User: A lone tyrosine stands among the many aliphatic side chains of a site on the DUF370 domain-containing protein from Veillonella. My questions concern changes to a nanobody against this target.

Target: MYLDVGFGYKLAVNEIYALLPINILSVKNLALEKRKQGKMIRATKGRKGRSLLLLKNGMVCVSAYTTDEIVNNIHELNIVNRNGGKLDDE

Starting nanobody: DVQLVESGGGLVQAGGSLGLSCAASGTSIRSGRMGWYRQAPGKQREMVATSIPEDILEYADSAKGRFTISRDNAKNTVYLQMNSLKPEDTAVYYCNYEVYRSRTSKESYWGQGTQVTVSS

Co-folded model of the target and the binder:
């Protein structure tokens, strides 16, 4: 099951540990540190990063989606998975 | 039919720890977003921490590094471990459960709340 994190980037949902808003100074510092270590996936295509996804392997992904948008996309995947790939309201 | 019951609130000194629990009945929590919000007097209710399907965690900035959310699906219960408590953490803590039955059918449930008071 794969989550859309913007601009054609997708993450396996089971590899995501946590979701953080990037407007927090401590999260921005984490992103900078991971970038220096070569442990950052930048899924922004030059746009402003709005969320950081912390991966179980210690890497991070920066997305242009807000945390609310990521949560909504996870809910959509959960509905689709429960319904065998179909949404009820269609 | 669906009921959420919080417990574990109380009075604790600054720097201390407190564990909250929220037991659900009338629904399984496995498929939904479950977690904790808080409201201090005169403030808006704010998210503290949630557990999203596939065990993805969300933390507010105020909780990051100090609080840990976990769930036990067998007991139909979610927990919030709060460490290094500050007077600013004083609030009523509410359990919330949200589940989508379809794209257009979302159910949302709240507990009654449990008071957490942190004295200096």

Reply: The structures and effects on binding all come from a prediction model, so they are plausible guesses rather than measurements. Numbering runs sequentially along each chain, without an antibody scheme.

User: The starting design is the current lead, and it has no reliable pose to read contacts from. How does P53T, in CDR2, compare in affinity?

Reply: It is predicted to fall short. Threonine frees the backbone from proline's ring, but the pose stays uncertain, so contacts cannot explain the loss.

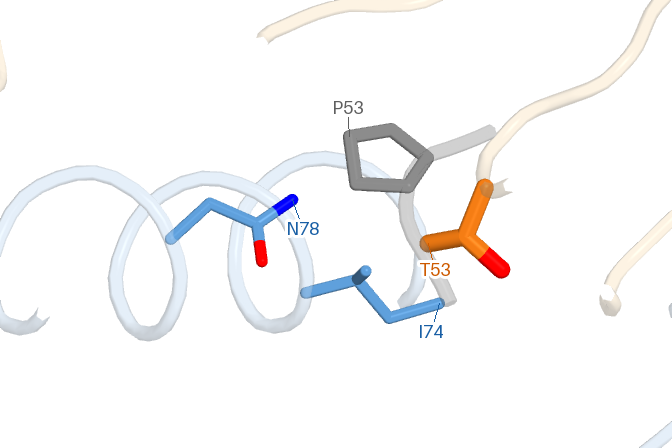
P53T near target Ile74 and Asn78, with the old side chain gray, the new one orange and target residues blue. Only one of the repeated predictions is pictured each time, with dashes for its possible hydrogen bonds; the description keeps to bonds found in a majority of the models.

User: Binder Tyr100 and Arg101, in CDR3, have no established contacts either. Does binding go down after Y100L and R101G?

Reply: Yes, predicted binding goes down. An aromatic ring and a positive charge disappear together, and without a settled pose neither can be singled out.

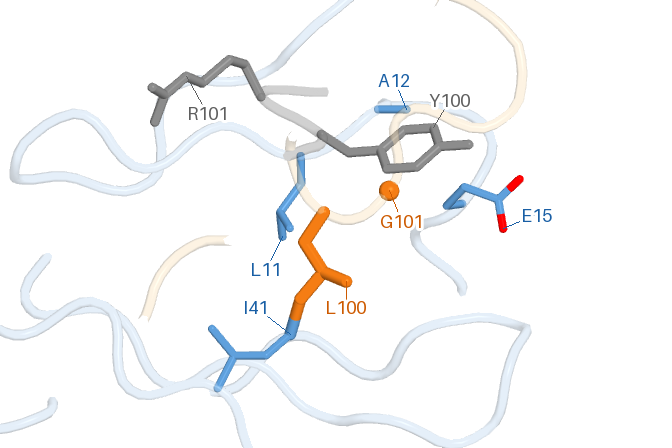
Y100L and R101G near target Leu11, Ala12, Glu15 and Ile41, with the old binder laid onto the new pose.

User: Suppose S102T were present, at another CDR3 position without known partners. Would this be a poorer binder?

Reply: No, it is predicted to be about as good. Thr102 grazes target Ile79 and Asp89, apparently too lightly to matter, and the starting design stays.

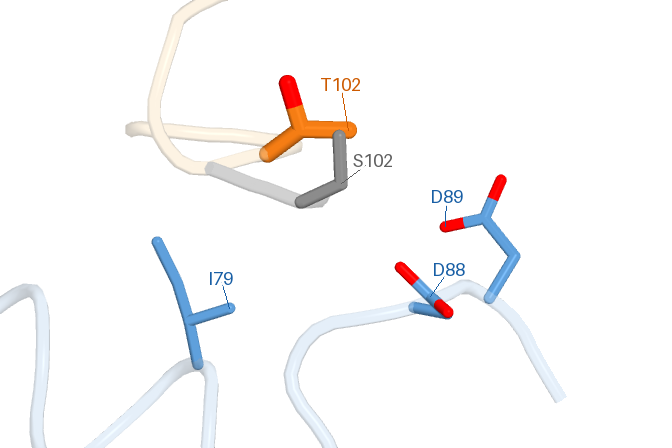
S102T beside target Ile79, Asp88 and Asp89.

User: How would binding shift with R101V alone, given that the arginine has no defined partner?

Reply: It would likely weaken. A long, charged side chain becomes short and branched, but no dependable pose shows why that hurts.

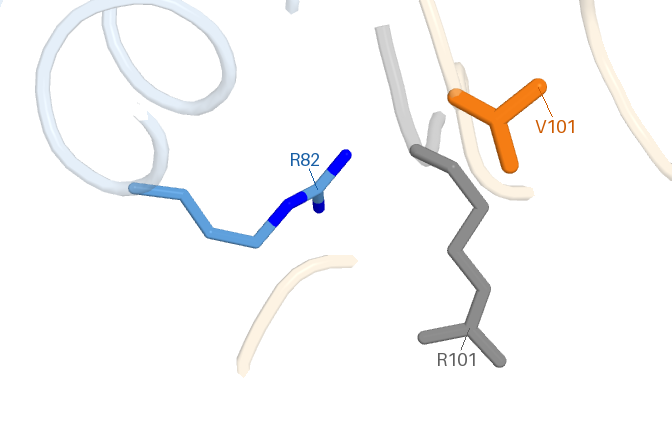
R101V beside target Arg82.

User: Binder Glu54 in CDR2 and Val99 in CDR3 also lack defined contacts. How does E54Y with V99I compare?

Reply: It is predicted to outperform the starting design and becomes the current lead. Tyr54 rests against target Val13, Ile74, Leu77 and Asn78 and hydrogen-bonds to the Leu77 backbone, while Ile99 only brushes target Arg82. An aromatic ring plausibly suits this largely nonpolar patch better than a carboxylate, though the gain belongs to the pair.

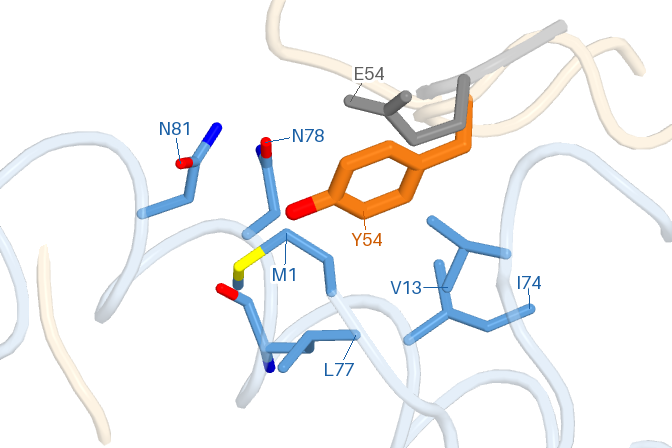
E54Y among target Val13, Ile74, Leu77 and Asn78.

User: Binder Pro53 now lies against target Asn78, and Ile99 brushes Arg82. Would P53N with I99W make a poorer binder?

Reply: Yes, a far poorer one in the prediction, with no reliable pose. Lost loop rigidity or tryptophan's bulk could be responsible.

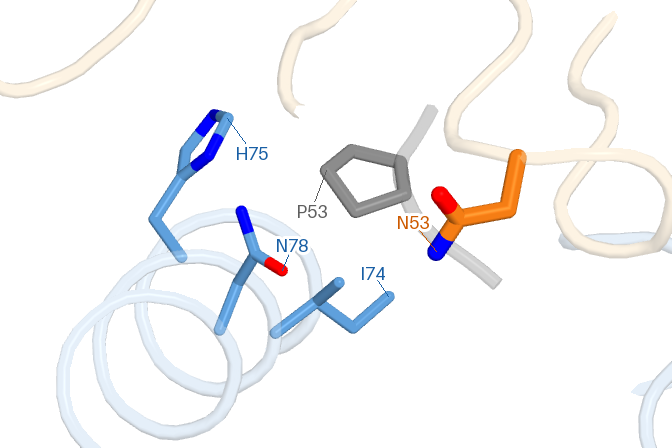
P53N near target Ile74, His75 and Asn78, with the variant laid onto the earlier pose.

User: Binder Tyr100 contacts target His75 and Ile79, and its backbone hydrogen-bonds to Arg82. Binder Ser102 skims Ile79. Does binding drop after Y100F and S102I?

Reply: Yes, predicted binding drops sharply, and the pose becomes uncertain. The missing tyrosine hydroxyl may matter, or isoleucine may be too large at 102.

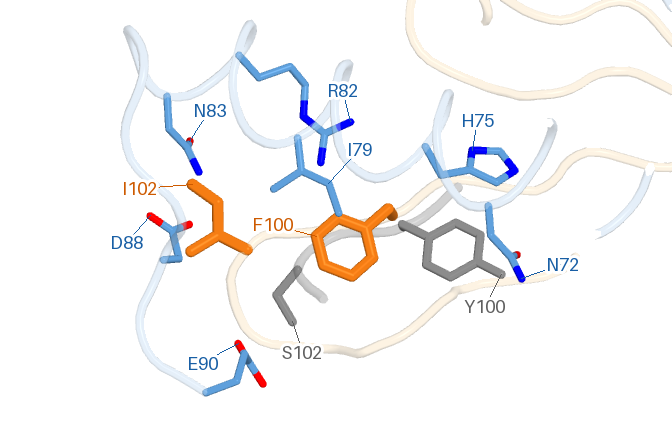
Y100F and S102I, laid onto the earlier pose near target His75, Ile79 and Arg82.

User: In CDR2, Ile56 nestles against target Ile16, Ala18 and Ile74. Binder Leu57 touches target Tyr17 and forms backbone-to-backbone hydrogen bonds with Tyr17 and Leu19. How would I56R with L57I shift binding?

Reply: It would likely weaken greatly, and no clear pose remains. Arginine brings charge into a nonpolar spot, while isoleucine's branching near the backbone might disturb the strand pairing. Either could account for it.

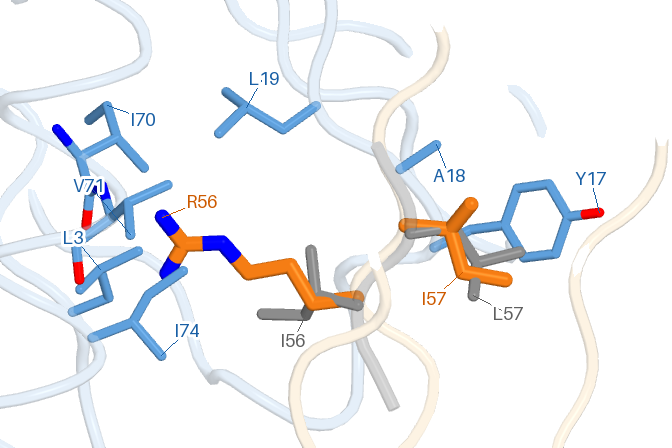
I56R and L57I, laid onto the earlier pose near target Tyr17, Ala18, Leu19 and Ile74.

User: The backbone of CDR1 Ser31 hydrogen-bonds to target Asn78, and binder Tyr54 covers the patch around target Val13. How does S31E with Y54M compare with the current lead?

Reply: Predicted affinity matches it closely, so neither change is kept. Glu31 retains the backbone bond and reaches target Arg82. Met54 contacts target Met1, Val13, Leu77 and Asn78, without tyrosine's hydrogen bond. Elsewhere, binder Pro53 gains target His75, while binder Ile56 and Lys64 lose their links to Ala18 and Ser26, respectively. Methionine may be an adequate hydrophobic substitute, unless Glu31 masks a loss.

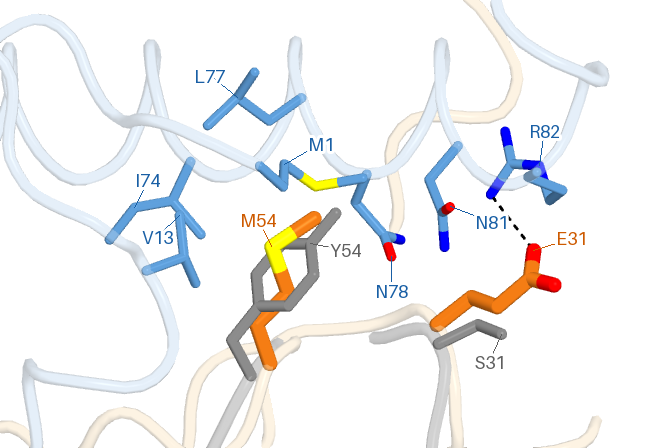
Y54M and S31E with target Met1, Val13, Leu77, Asn78 and Arg82.

User: Does binding go down after I56F alone, where isoleucine meets target Ile16, Ala18 and Ile74?

Reply: Yes, it is predicted to fall steeply, leaving no trustworthy pose. Phenylalanine is also hydrophobic, which suggests that this spot selects for size and shape too.

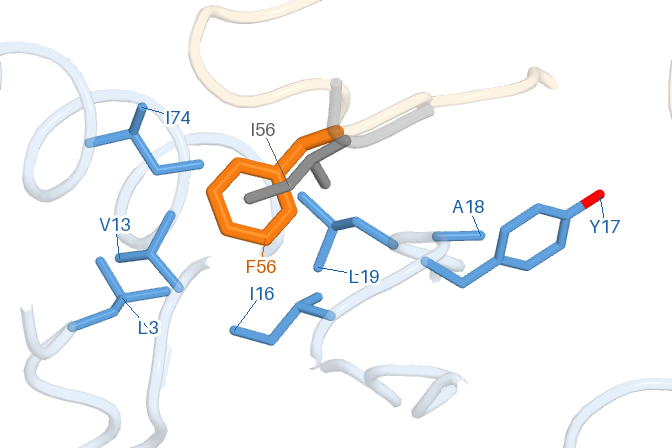
I56F among target Ile16, Tyr17, Ala18 and Ile74.

User: Suppose Y54D removed the ring that lies on target Val13, Ile74, Leu77 and Asn78. Would the binder be poorer?

Reply: Yes, it is predicted to be poorer, and its placement becomes unclear. Aspartate probably covers little of the patch, and its charge is costly to shield from water.

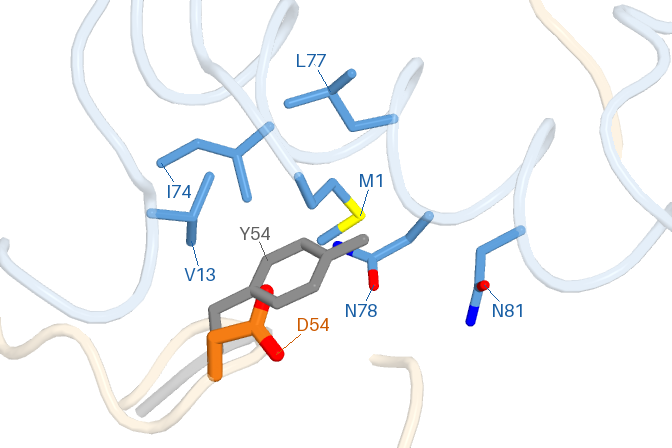
Y54D near target Val13, Ile74, Leu77 and Asn78.

User: How would binding shift with P53V and Y54E, replacing the proline against target Asn78 and the tyrosine on that same patch?

Reply: It would likely weaken a great deal, with no settled pose. That fits a patch unsuited to acidic residues, although losing the proline may contribute.

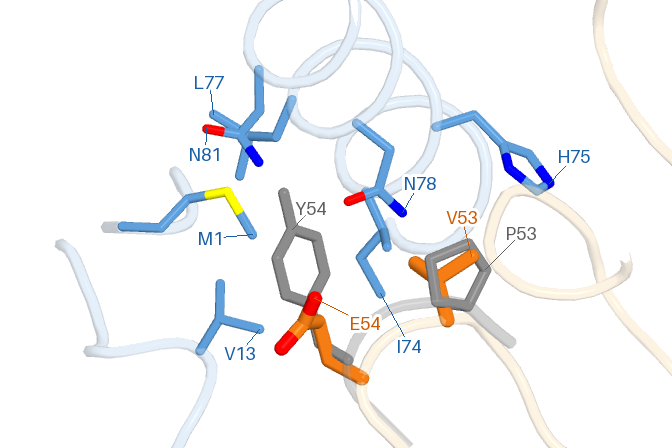
Y54E and P53V near target Val13, Ile74, His75 and Asn78.

User: Binder Leu57 pairs with target Tyr17 and Leu19, while Ser102 skims Ile79. How does L57I with S102A compare?

Reply: It is predicted to fall far short of the current lead and lacks a dependable pose. Both variants carrying L57I fare badly, which casts suspicion on that change, but neither isolates it.

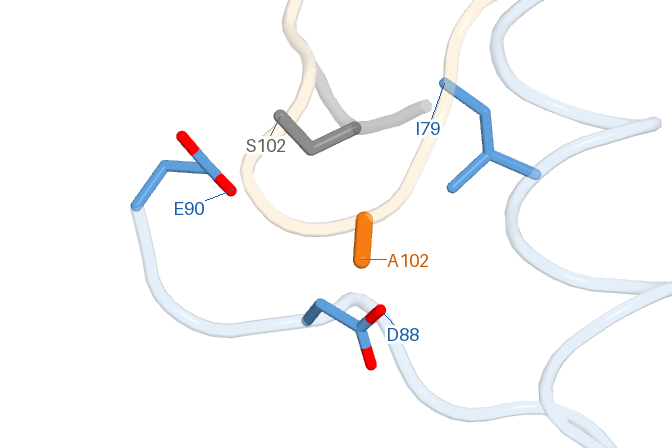
S102A, laid onto the earlier pose near target Ile79, Asp88 and Glu90.

User: Tyr59 in CDR2 makes only glancing contact with target Leu19 and Leu20. Does binding decline after Y59F?

Reply: No, predicted binding rises instead, and this becomes the current lead. Phe59 touches the same leucines just as lightly, so the contacts do not explain the gain. Shedding a hydroxyl near nonpolar side chains may help.

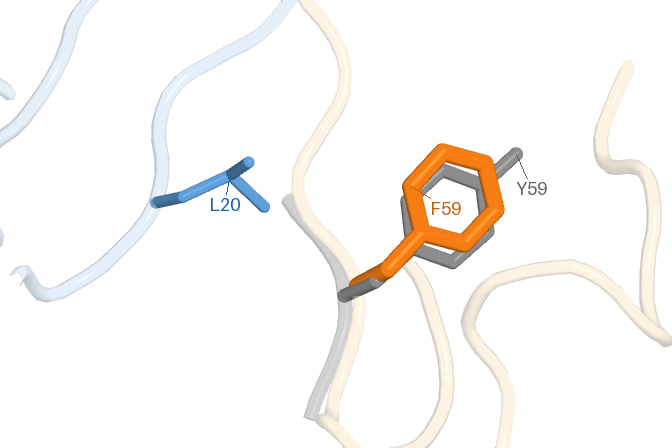
Y59F beside target Leu20.

User: Ile52 in CDR2 sits against target Ile74, and binder Arg101 grazes Arg82 and Asp88. Would I52L with R101Y make a poorer binder?

Reply: No, a better one by prediction, and both changes join the current lead. Leu52 rests on target Val71, while Tyr101 brushes Ile79 and Arg82. Binder Pro53 gains target His75, and Tyr54 now hydrogen-bonds to the Asn78 backbone. CDR2 may sit more snugly against the helix, though neither change can take sole credit.

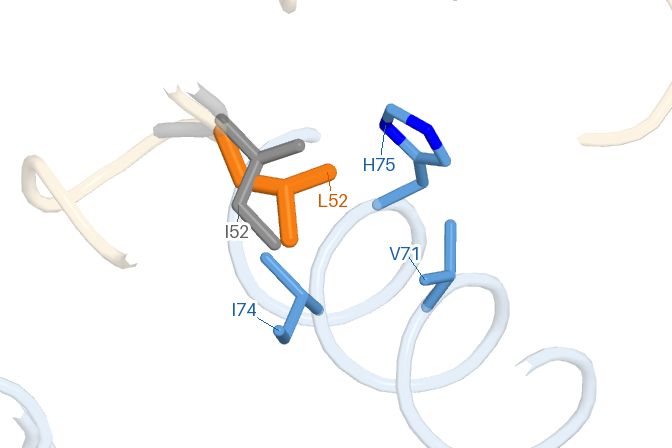
I52L beside target Val71, Ile74 and His75.

User: Arg33 in CDR1 lightly touches target Val71 and His75, and binder Pro53 contacts Ile74, His75 and Asn78. How would R33K with P53T shift binding?

Reply: It would probably not shift, so the current lead stays. Lys33 has no steady partner and Thr53 keeps only target Asn78, but binder Glu58 and Ile99 settle against Leu19 and Arg82, respectively. Those gains may compensate. Since P53T lowers the starting design's predicted binding, its effect seems to depend on context.

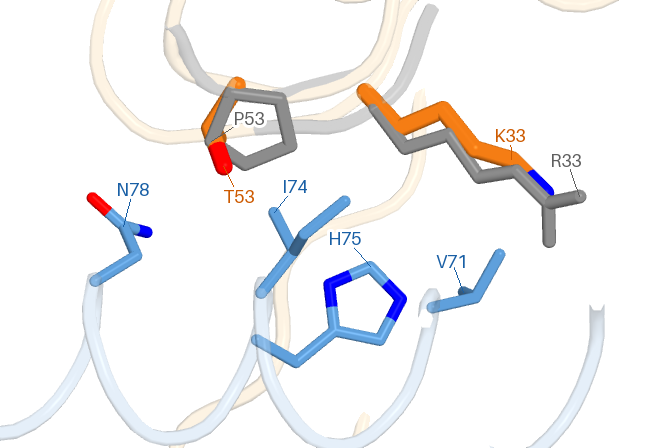
P53T and R33K with target Val71, Ile74, His75 and Asn78.

User: Binder Ser102 still only skims target Ile79. How does S102W compare with the current lead?

Reply: It is predicted to fall far short, with no reliable pose. Given that threonine is tolerated in the starting design, this loop position may simply lack room for a large ring.

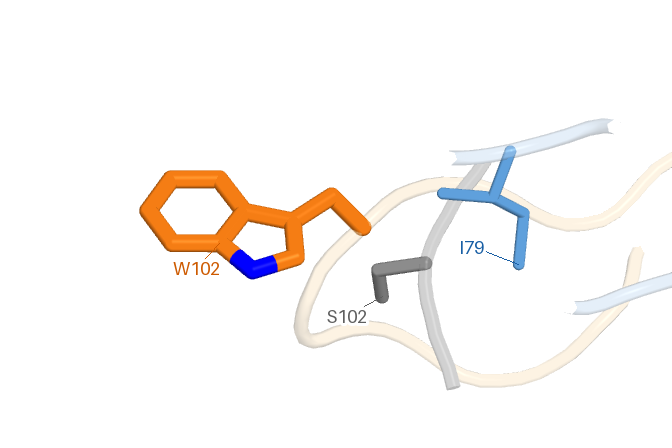
S102W, laid onto the earlier pose beside target Ile79.

User: Binder Ser31 touches target Arg82 and bonds to Asn78 through its backbone. Does binding go down after S31A?

Reply: No, predicted binding stays level, and the change is not kept. The Ala31 backbone hydrogen-bonds to both target Asn78 and Arg82, while binder Lys64 loses its bond to Ser26. Position 31 appears to work mainly through its backbone, as the Glu31 variant also suggests.

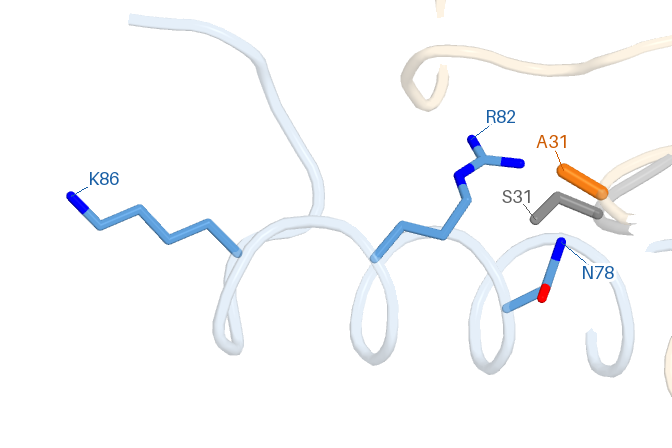
S31A near target Asn78, Arg82 and Lys86.

User: Suppose Y54N replaced the tyrosine that covers target Val13, Ile74, Leu77 and Asn78 and bonds to the Asn78 backbone. Would the binder be poorer?

Reply: Yes, it is expected to be poorer. Asn54 touches target Val13 and hydrogen-bonds to Asn78 but loses Ile74 and Leu77. Binder Ser31 also loses its bond to Asn78, although Glu58 gains contact with target Leu19. A hydrogen bond apparently cannot replace broad nonpolar coverage.

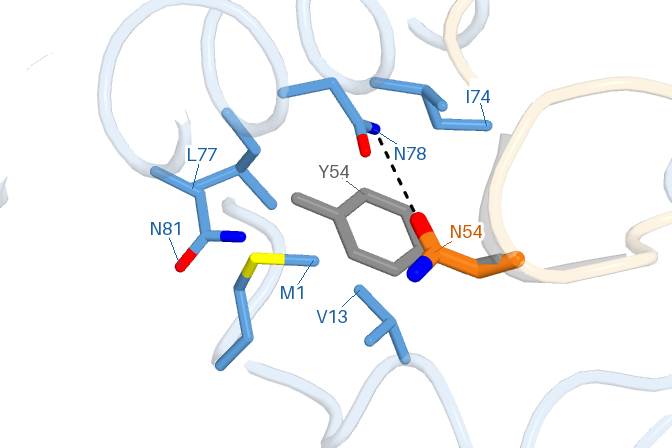
Y54N among target Val13, Ile74, Leu77 and Asn78.

User: Which design is best overall?

Reply: The one carrying I52L, E54Y, Y59F, V99I and R101Y. It is predicted to bind far better than the start, with a confidently modelled interface.

Its sequence: DVQLVESGGGLVQAGGSLGLSCAASGTSIRSGRMGWYRQAPGKQREMVATSLPYDILEFADSAKGRFTISRDNAKNTVYLQMNSLKPEDTAVYYCNYEIYYSRTSKESYWGQGTQVTVSS

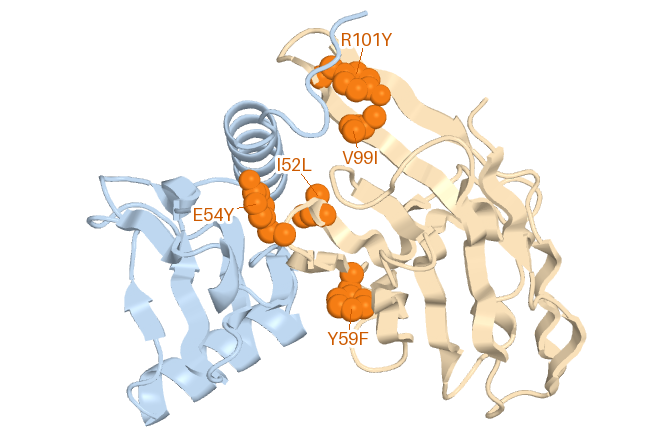
The whole final complex, with the target pale blue, the binder pale orange and side chains that differ from the start as orange spheres.

User: What does this target want from a binder?

Reply: The predictions favor a closely fitted, hydrophobic CDR2. Binder Leu52 and Pro53 lie along the target helix from Val71 to Asn78. Position 54 does best with a large, mostly nonpolar side chain, tyrosine or perhaps methionine. Isoleucine suits 56, Leu57 pairs its backbone with the target strand at Tyr17 and Leu19, and phenylalanine is preferred to tyrosine at 59.

Around that core, the backbone of binder residue 31 bonds to target Asn78, and binder Tyr100 covers His75 and Ile79. Binder Arg103 forms a salt bridge with target Glu76, and framework Asp61 and Lys64 hydrogen-bond to target Ser26, though no trial changes these three.

The predictions argue against acidic or short polar residues at 54, phenylalanine at 56, valine at 101 and tryptophan at 102. Arginine at 56 and isoleucine at 57 also look risky, although that evidence comes only from paired changes.